The target is a bacterial IS630 family transposase.

Target sequence: MVTAERERLTRPRRLRLLFQDEARFGRISELYRCWAPPGSRPACPQQLVREAVYVFAAVSPSDGRLVAAIEPKADTATMSRFLELTAHAFPDERLIMVLDGAGWHVAKALAVPDHLRLVRQPPYSPELNPVERLWLALRQQYFANRMFATLGAVTDQLKMATEELAANPGTVRSLTLFPWIELCVL

Starting binder sequence: QDFDFDFYFTEESLEEFRKNLKKNRKPLKEHLKSFDPDLDDEELEKKVDAYLKFIADLLEIFIKALN

Predicted starting complex, target first:
């Protein structure tokens, strides 16, 4: 039987750096306008604001592995399930997950798996988070010039898009391995 | 087989990385300008400083996690 000290000494020494974010996807205008330049106002009717889904994503830029989940809302319970999903995807590694800390910094209600540590990025620093490049790619490659009759159609497109990206880690790595992250990965 | 990069996060490798960060300030500036080409020089330098601090703090978390 492995003692606690032996388990600490024999734990996988491999660390995995993850970046996490979530994004809101609607039927038409919300999808286009989520990536509008600063100073542009979204032209969202009130009805469209209520018809959205959320995509949660965690990316490992070093090898392009992607974990994604599509959810009807972005609350603490949903985030806790997403962290568990992510931990399950990397069961033998110690995970350090960088995220925008405005809503998800360590709080009592958030269930964080034992081998996963959350790290807040600086405020107002989207350029540090490579998941922003995944959002851009999703919108440009799978949503550009498209209109969706239902929220179910948006969900189906997101499932297809995230599954296709997850099946292509070389593409995900290419999108997400920023020069400053590359300096950390040898 | 998993894609396993060797992260050389020892006290010595952290110190070498810190030296290289200072030498490689330019790539971080180029990255920032690729996201916002209109950043003025003062704002750019402030962001670079904040981001280098964050990267150093992140590497220290990595080192502690290895030990």
């Amino acid at each position: 039987m492995v003692t606690a000290e032996r388990e600490r000494l024999t734990r996988p020494r491999r660390l995995r750096l993850l970046f996490q974010d979530e994004a809101r996807f609607g039927r038409i205008s919300e999808l286009y306008r989520c990536w509008a330049p600063p100073g542009s106002r979204p032209a969202c009717p009130q009805q469209l604001v209520r018809e959205a889904v959320y995509v949660f994503a965690a990316v490992s830029p070093s090898d392009g592995r992607l974990v994604a989940a599509i959810e009807p809302k972005a609350d603490t319970a949903t985030m806790s399930r997403f962290l568990e999903l992510t931990a399950h995807a990397f069961p033998d590694e110690r995970l350090i997950m960088v995220l925008d800390g405005a809503g998800w910094h360590v709080a009592k209600a958030l269930a964080v798996p034992d081998h996963l540590r959350l790290v807040r990025q600086p405020p107002y620093s989207p350029e540090l988070n490579p998941v922003e490049r995944l959002w851009l790619a999703l919108r440009q490659q799978y949503f550009a010039n498209r209109m969706f009759a239902t929220l179910g159609a948006v969900t189906d497109q997101l499932k297809m898009a995230t599954e296709e990206l997850a099946a292509n880690p070389g593409t995900v790595r290419s999108l997400t391995l920023f020069p400053w992250i590359e300096l950390c990965v040898l | 087989q998993d894609f396993d990069f060797d992260f050389y996060f020892t006290e010595e490798s952290l110190e070498e990385f810190r030296k290289n960060l200072k030498k490689n300030r330019k790539p971080l500036k180029e990255h920032l300008k690729s996201f916002d080409p209109d950043l003025d020089d003062e704002e750019l330098e402030k962001k670079v400083d904040a981001y280098l601090k964050f990267i150093a703090d992140l590497l220290e978390i990595f080192i502690k996690a290895l030990n």

All structures and binding effects described here are predicted by computation, not measured in a laboratory.

## Trial 1

Problem: Is F54A+I55P predicted to improve binding, or is it a liability?

Solution: It is a severe predicted liability, so the starting design remains the parent, the best design so far. In the binder's second helix, Phe54 lies against the target's Val98, Gln121, Pro122 and Leu128, and Ile55 against its Trp180. The variant has no reliable binding pose. Alanine removes a large nonpolar surface and proline tends to break helices, so either could be responsible.

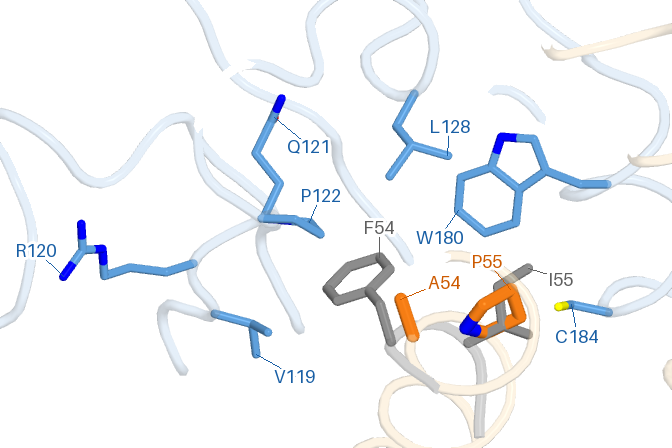
F54A+I55P laid onto the parent's pose near target Pro122, Leu128 and Trp180, with old side chains gray, new ones orange and target residues blue. In every panel, a dashed line is a polar contact in that particular model; the text goes by what most predictions agree on, which may be fewer bonds.

## Trial 2

Problem: Does F5Q+L58Y+L59V leave predicted binding intact?

Solution: No, it greatly impairs predicted binding. The parent's loop residue Phe5 touches target Ser62 and Val185. In its second helix, Leu58 meets target Leu17, Val98, Val119 and Trp180, and Leu59 meets target Cys184. The variant cannot be placed with confidence. Tyrosine may be too bulky and polar for that greasy patch, but its effect cannot be separated from the others.

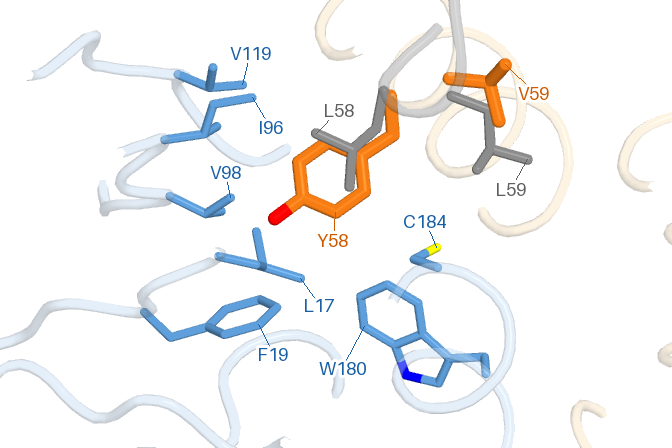
L58Y+L59V near target Leu17, Val98, Val119, Trp180 and Cys184.

## Trial 3

Problem: Is the F54V+I55T variant expected to outperform the parent at binding?

Solution: No, it is expected to underperform badly. Even without proline, replacing the binder's Phe54 and Ile55 leaves no dependable pose. Valine is much smaller than phenylalanine, threonine brings a hydroxyl where isoleucine met target Trp180, and neither favors a helix. This pair of positions probably needs substantial nonpolar bulk.

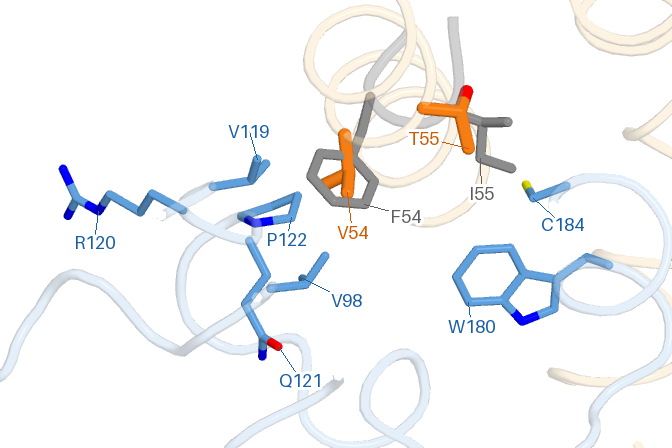
F54V+I55T near target Val98, Pro122 and Trp180.

## Trial 4

Problem: Predict the direction in which L58A shifts affinity for the target.

Solution: Downward; predicted affinity drops. Of the nonpolar patch that the binder's Leu58 covered, alanine only grazes target Val119. The binder shifts: its Phe54 gains target Arg120, but its Asp4, Leu59 and Ala65 lose contacts with target Arg14, Cys184 and Leu15, respectively. Leucine appears to help seat the whole helix.

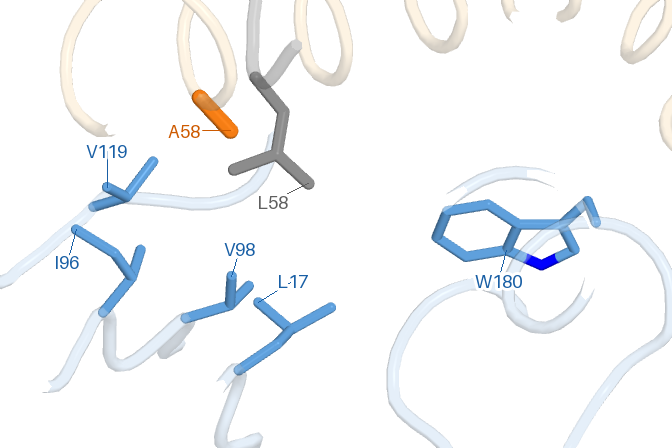
L58A near target Leu17, Val98, Val119 and Trp180.

## Trial 5

Problem: Does D36Y compromise predicted binding relative to the parent?

Solution: Yes, it compromises predicted binding. Asp36 sits in a binder loop and has no consistent contact with the target, yet the tyrosine variant's pose is uncertain. The contacts do not explain this. Aspartate may support the turn between the binder's helices.

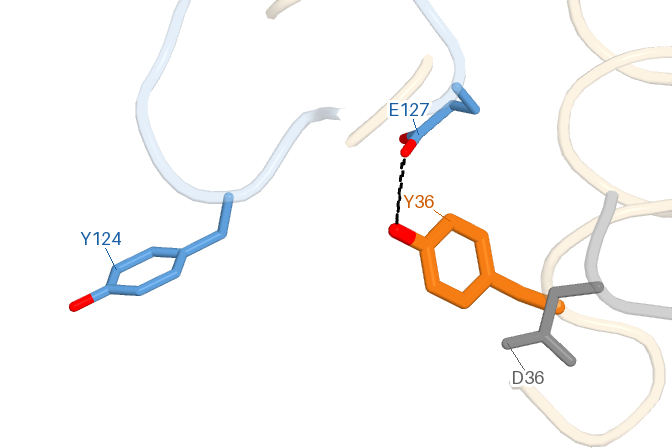
D36Y near target Tyr124 and Glu127.

## Trial 6

Problem: Is K47R predicted to improve binding, or is it a liability?

Solution: Neither; it is predicted to be neutral and is not kept. Lys47, in the binder's second helix, forms a salt bridge with target Glu127, and arginine does the same. Either positive side chain seems adequate. The bridge from binder Asp4 to target Arg14 disappears at no evident cost.

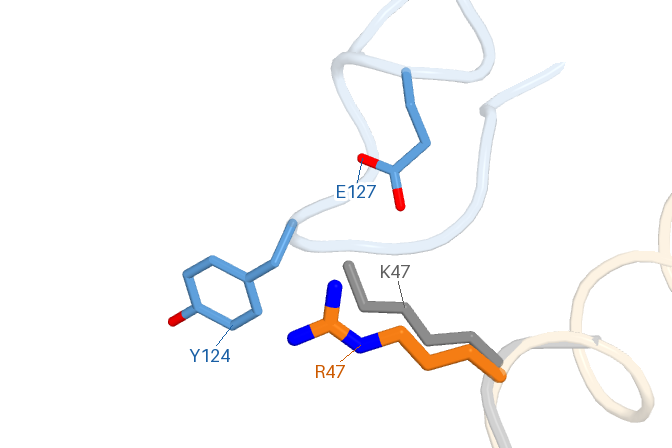
K47R near target Tyr124 and Glu127.

## Trial 7

Problem: Does F7L+L58F leave predicted binding intact?

Solution: No, it impairs predicted binding. Binder loop position 7 makes no lasting target contact with either residue. Phenylalanine at 58 keeps target Leu17 and Val98 but loses Val119 and Trp180, while the binder's Phe54 loses target Val98. A rigid ring probably fits here less well than leucine, although F7L may contribute.

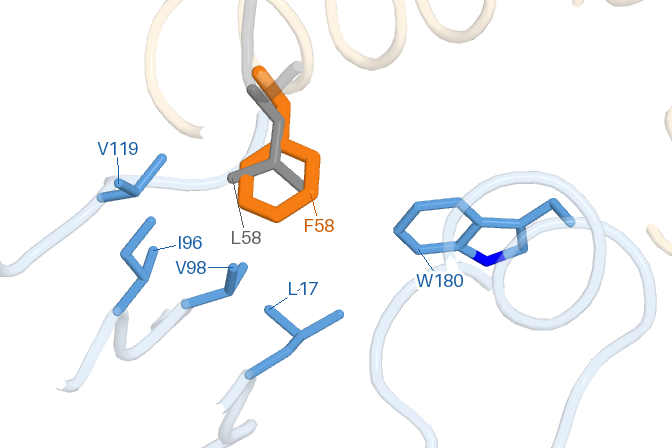
L58F near target Leu17, Val98, Val119 and Trp180.

## Trial 8

Problem: Is the F3K variant expected to outperform the parent at binding?

Solution: No, they are expected to perform alike, and the parent stays. Phe3, in the binder's N-terminal loop, rests on target Ser62 and Asp63. Lysine holds neither contact, even with the oppositely charged aspartate, while binder Phe35 picks up target Pro126. The packing at position 3 seems dispensable.

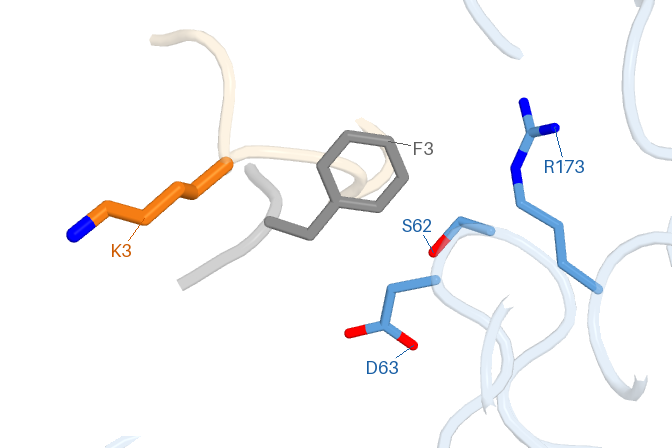
F3K near target Ser62, Asp63 and Arg173.

## Trial 9

Problem: Predict the direction in which F62Y shifts affinity for the target.

Solution: Downward; predicted affinity falls. Phe62, late in the binder's second helix, lies on target Leu15, Leu17 and Ile96. Tyrosine keeps these contacts and adds a hydrogen bond to the Leu17 backbone, and binder Asp6 gains a salt bridge with target Arg14. The contacts alone do not explain the loss. Burying a hydroxyl among nonpolar residues may cost more than its hydrogen bond returns.

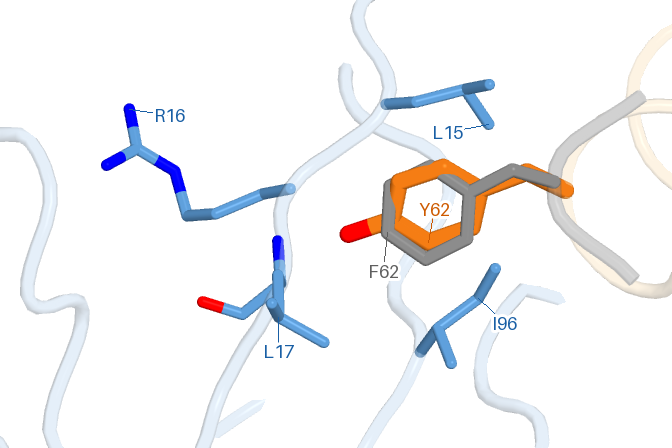
F62Y near target Leu15, Leu17 and Ile96.

## Trial 10

Problem: Does F3I+S13K+F54W compromise predicted binding relative to the parent?

Solution: No, it is a predicted improvement and becomes the parent. The binder's Ile3 gives up the contacts of Phe3, and its first-helix position 13 has no steady target contact before or after. Trp54 retains the partners of Phe54, reaches target Trp180 and hydrogen-bonds to the backbone of target Arg120. Binder Asn24 and His31 also gain target Trp180, while binder Leu58 loses target Leu17 and Val98.

Tryptophan's larger ring and hydrogen-bond donor are the likeliest cause, though F54W is not tested alone.

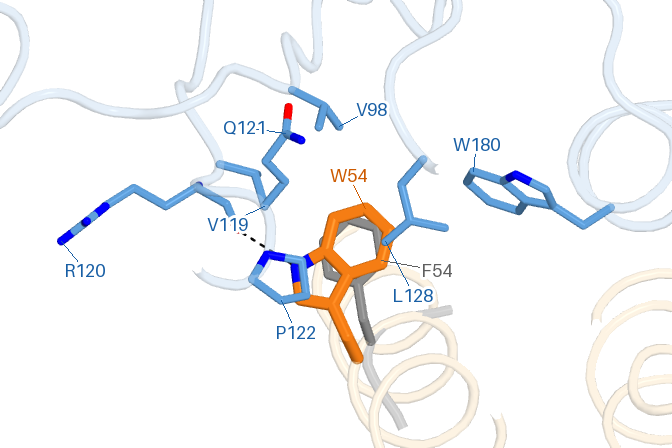
F54W near target Val98, Arg120, Pro122, Leu128 and Trp180.

## Trial 11

Problem: Is L28M+K64D predicted to improve binding, or is it a liability?

Solution: It improves predicted binding, and both substitutions carry forward. In the binder's first helix, Leu28 touches target Trp180, and the longer, flexible methionine reaches target Leu128 as well. In its second helix, Lys64 has no stable target contact, whereas aspartate forms a salt bridge with target Arg117. Binder Asn20 also gains target Leu183. The added packing, the charge pairing or both could account for the gain.

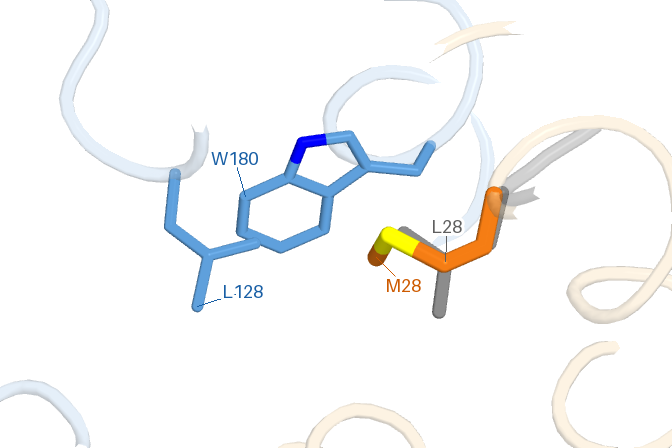
L28M near target Leu128 and Trp180.

## Trial 12

Problem: Does L32Y+L66I leave predicted binding intact?

Solution: No, it impairs predicted binding. Tyr32, in the binder's first helix, touches target Glu127 just as leucine does. At the end of the second helix, Ile66 keeps target Leu15 but loses the packing and backbone hydrogen bond that Leu66 makes with target Arg13.

Binder Asn24 and Pro27 also let go of target Trp180 and Pro179. Binder His31, Tyr51 and Ile55 gain contacts, but these apparently do not compensate. Neither substitution can be singled out.

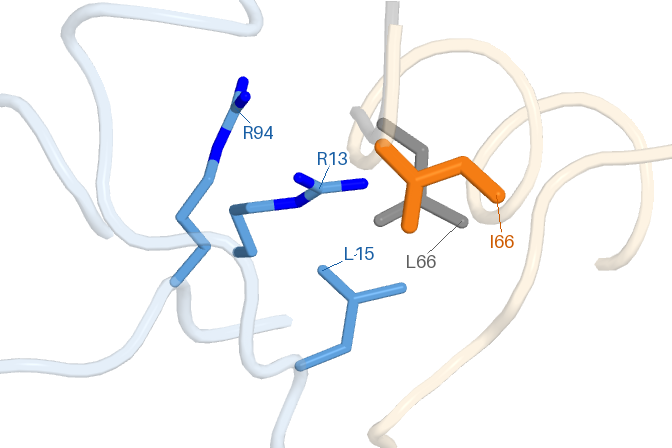
L66I near target Arg13, Leu15 and Arg94.

## Trial 13

Problem: Is the F17W variant expected to outperform the parent at binding?

Solution: Yes, it is expected to outperform, and it becomes the parent. Position 17, in the binder's first helix, lies against target Cys184 with either ring, so no new contact explains the gain. Tryptophan may cover that spot more fully or steady the binder's own fold.

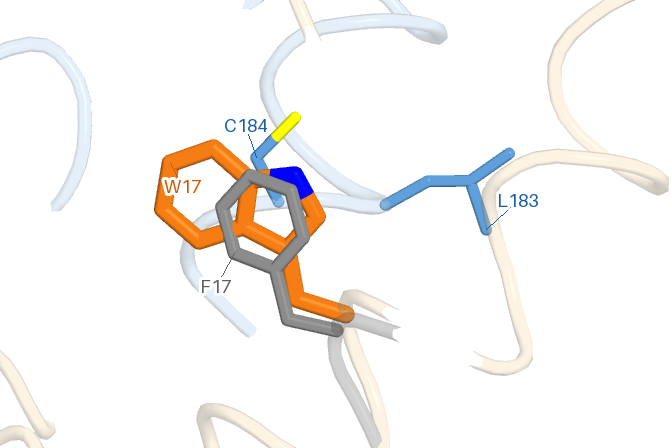
F17W near target Leu183 and Cys184.

## Trial 14

Problem: Predict the direction in which Y8I+F35N shifts affinity for the target.

Solution: Neither direction; predicted affinity is essentially unchanged, and the parent stays. The binder's loop residue Tyr8 rests on target Arg13 and Arg14, which isoleucine only brushes. Asn35, in its first helix, meets target Glu127 as phenylalanine does. Binder Phe62 and Leu66 gain target Arg16 and Arg13. Both rings seem replaceable, unless opposing effects cancel.

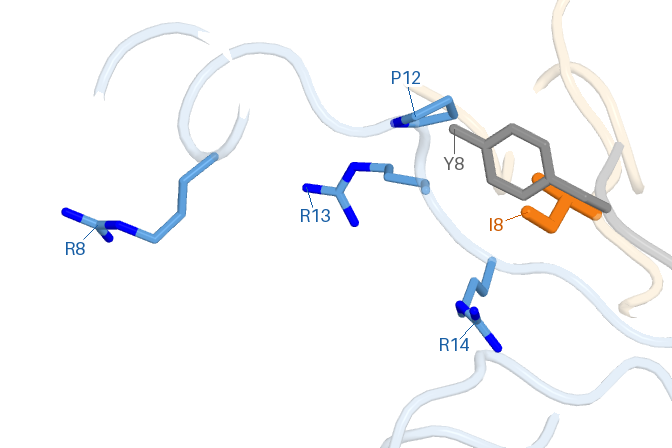
Y8I near target Arg13 and Arg14.

## Trial 15

Problem: Does F9V+H31T compromise predicted binding relative to the parent?

Solution: Yes, it compromises predicted binding. The binder's loop residue Phe9 reaches target Leu15 and Val185, and valine holds neither. His31, in its first helix, hydrogen-bonds to the backbone of target Glu127 and lies against Phe178 and Trp180. Threonine keeps only Phe178. Binder Ser34 and Phe35 gain target Arg133, and Phe35 also gains Phe178, but apparently not enough to offset the shorter side chains. Either substitution could be the cause.

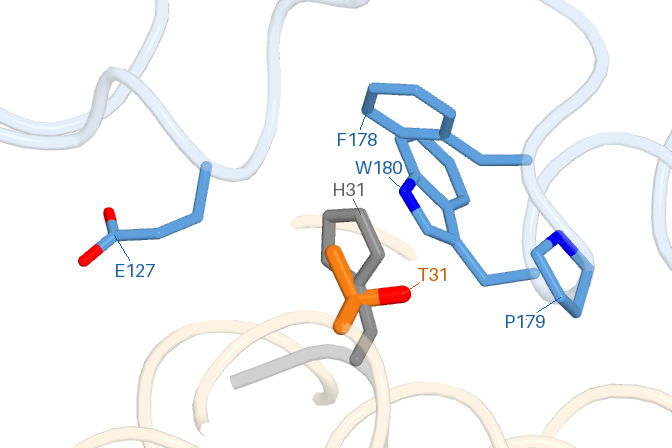
H31T near target Glu127, Phe178 and Trp180.

## Trial 16

Problem: Is L58V predicted to improve binding, or is it a liability?

Solution: It is a large predicted liability. In this parent, binder Leu58 sits on target Val98 and Val119, while valine scarcely reaches Val119. Valine is shorter and branches close to the backbone, which suits a helix poorly. Since smaller and aromatic replacements all appear in poorer variants, the site probably needs leucine's particular length and shape.

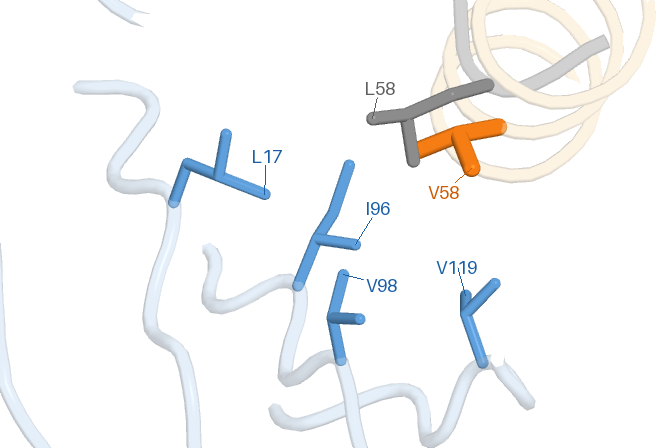
L58V near target Val98 and Val119.

## Trial 17

Problem: Does P27I leave predicted binding intact?

Solution: Yes, predicted binding is essentially untouched, and the parent stays. Pro27, in the binder's first helix, touches target Pro179. Isoleucine adds target Trp180 and Leu183, and binder Asp4 regains its salt bridge with target Arg14. However, binder Asn20 loses its packing and hydrogen bond with target Leu183, and binder Asn24 loses its hydrogen bond to the target Trp180 backbone. The gains and losses may cancel.

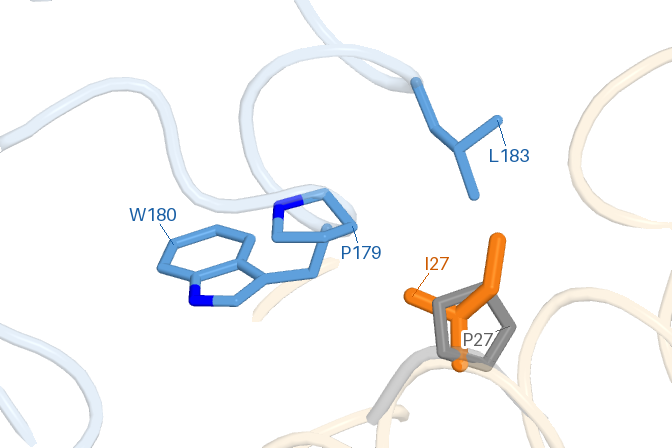
P27I near target Pro179, Trp180 and Leu183.

## The best design

The best design comes from trial 13 and carries F3I+S13K+F17W+L28M+F54W+K64D. It is predicted to bind far better than the starting design, with a confidently modelled interface.

Final binder sequence: QDIDFDFYFTEEKLEEWRKNLKKNRKPMKEHLKSFDPDLDDEELEKKVDAYLKWIADLLEIFIDALN

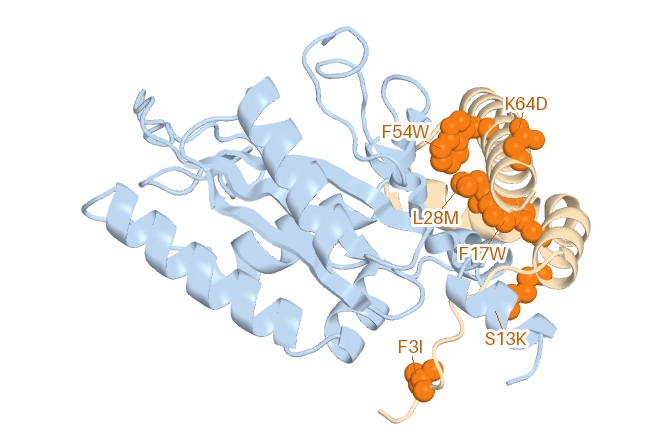
The whole final complex, with the target pale blue, the binder pale orange and side chains that differ from the start shown as orange spheres.

## What this target wants

The predictions favor a binder whose second helix presents well-fitted nonpolar side chains. They favor a large aromatic at 54, probably tryptophan, against target Val98, Pro122, Leu128 and Trp180. They also favor leucine at 58 against target Val98 and Val119, and phenylalanine at 62 against target Leu15, Leu17 and Ile96. The binder's Ile55 and Ile61 extend this face, while its Tyr51 and a positive residue at 47 engage target Glu127.

On the binder's first helix, tryptophan is favored at 17, beside target Cys184. Met28 and His31 near target Trp180 and the loop's Phe9 also look worth keeping, though each is tested only alongside another substitution. Binder Asp64 is less certain, since its salt bridge does not persist in the final model. Binder positions 3, 8, 27 and 35 appear tolerant.

The predictions argue against shrinking binder positions 54 and 55 together, placing small or aromatic residues at 58, and introducing tyrosine at 36 or 62. Extra contacts do not guarantee better predicted binding when they bury a polar group or displace existing hydrogen bonds.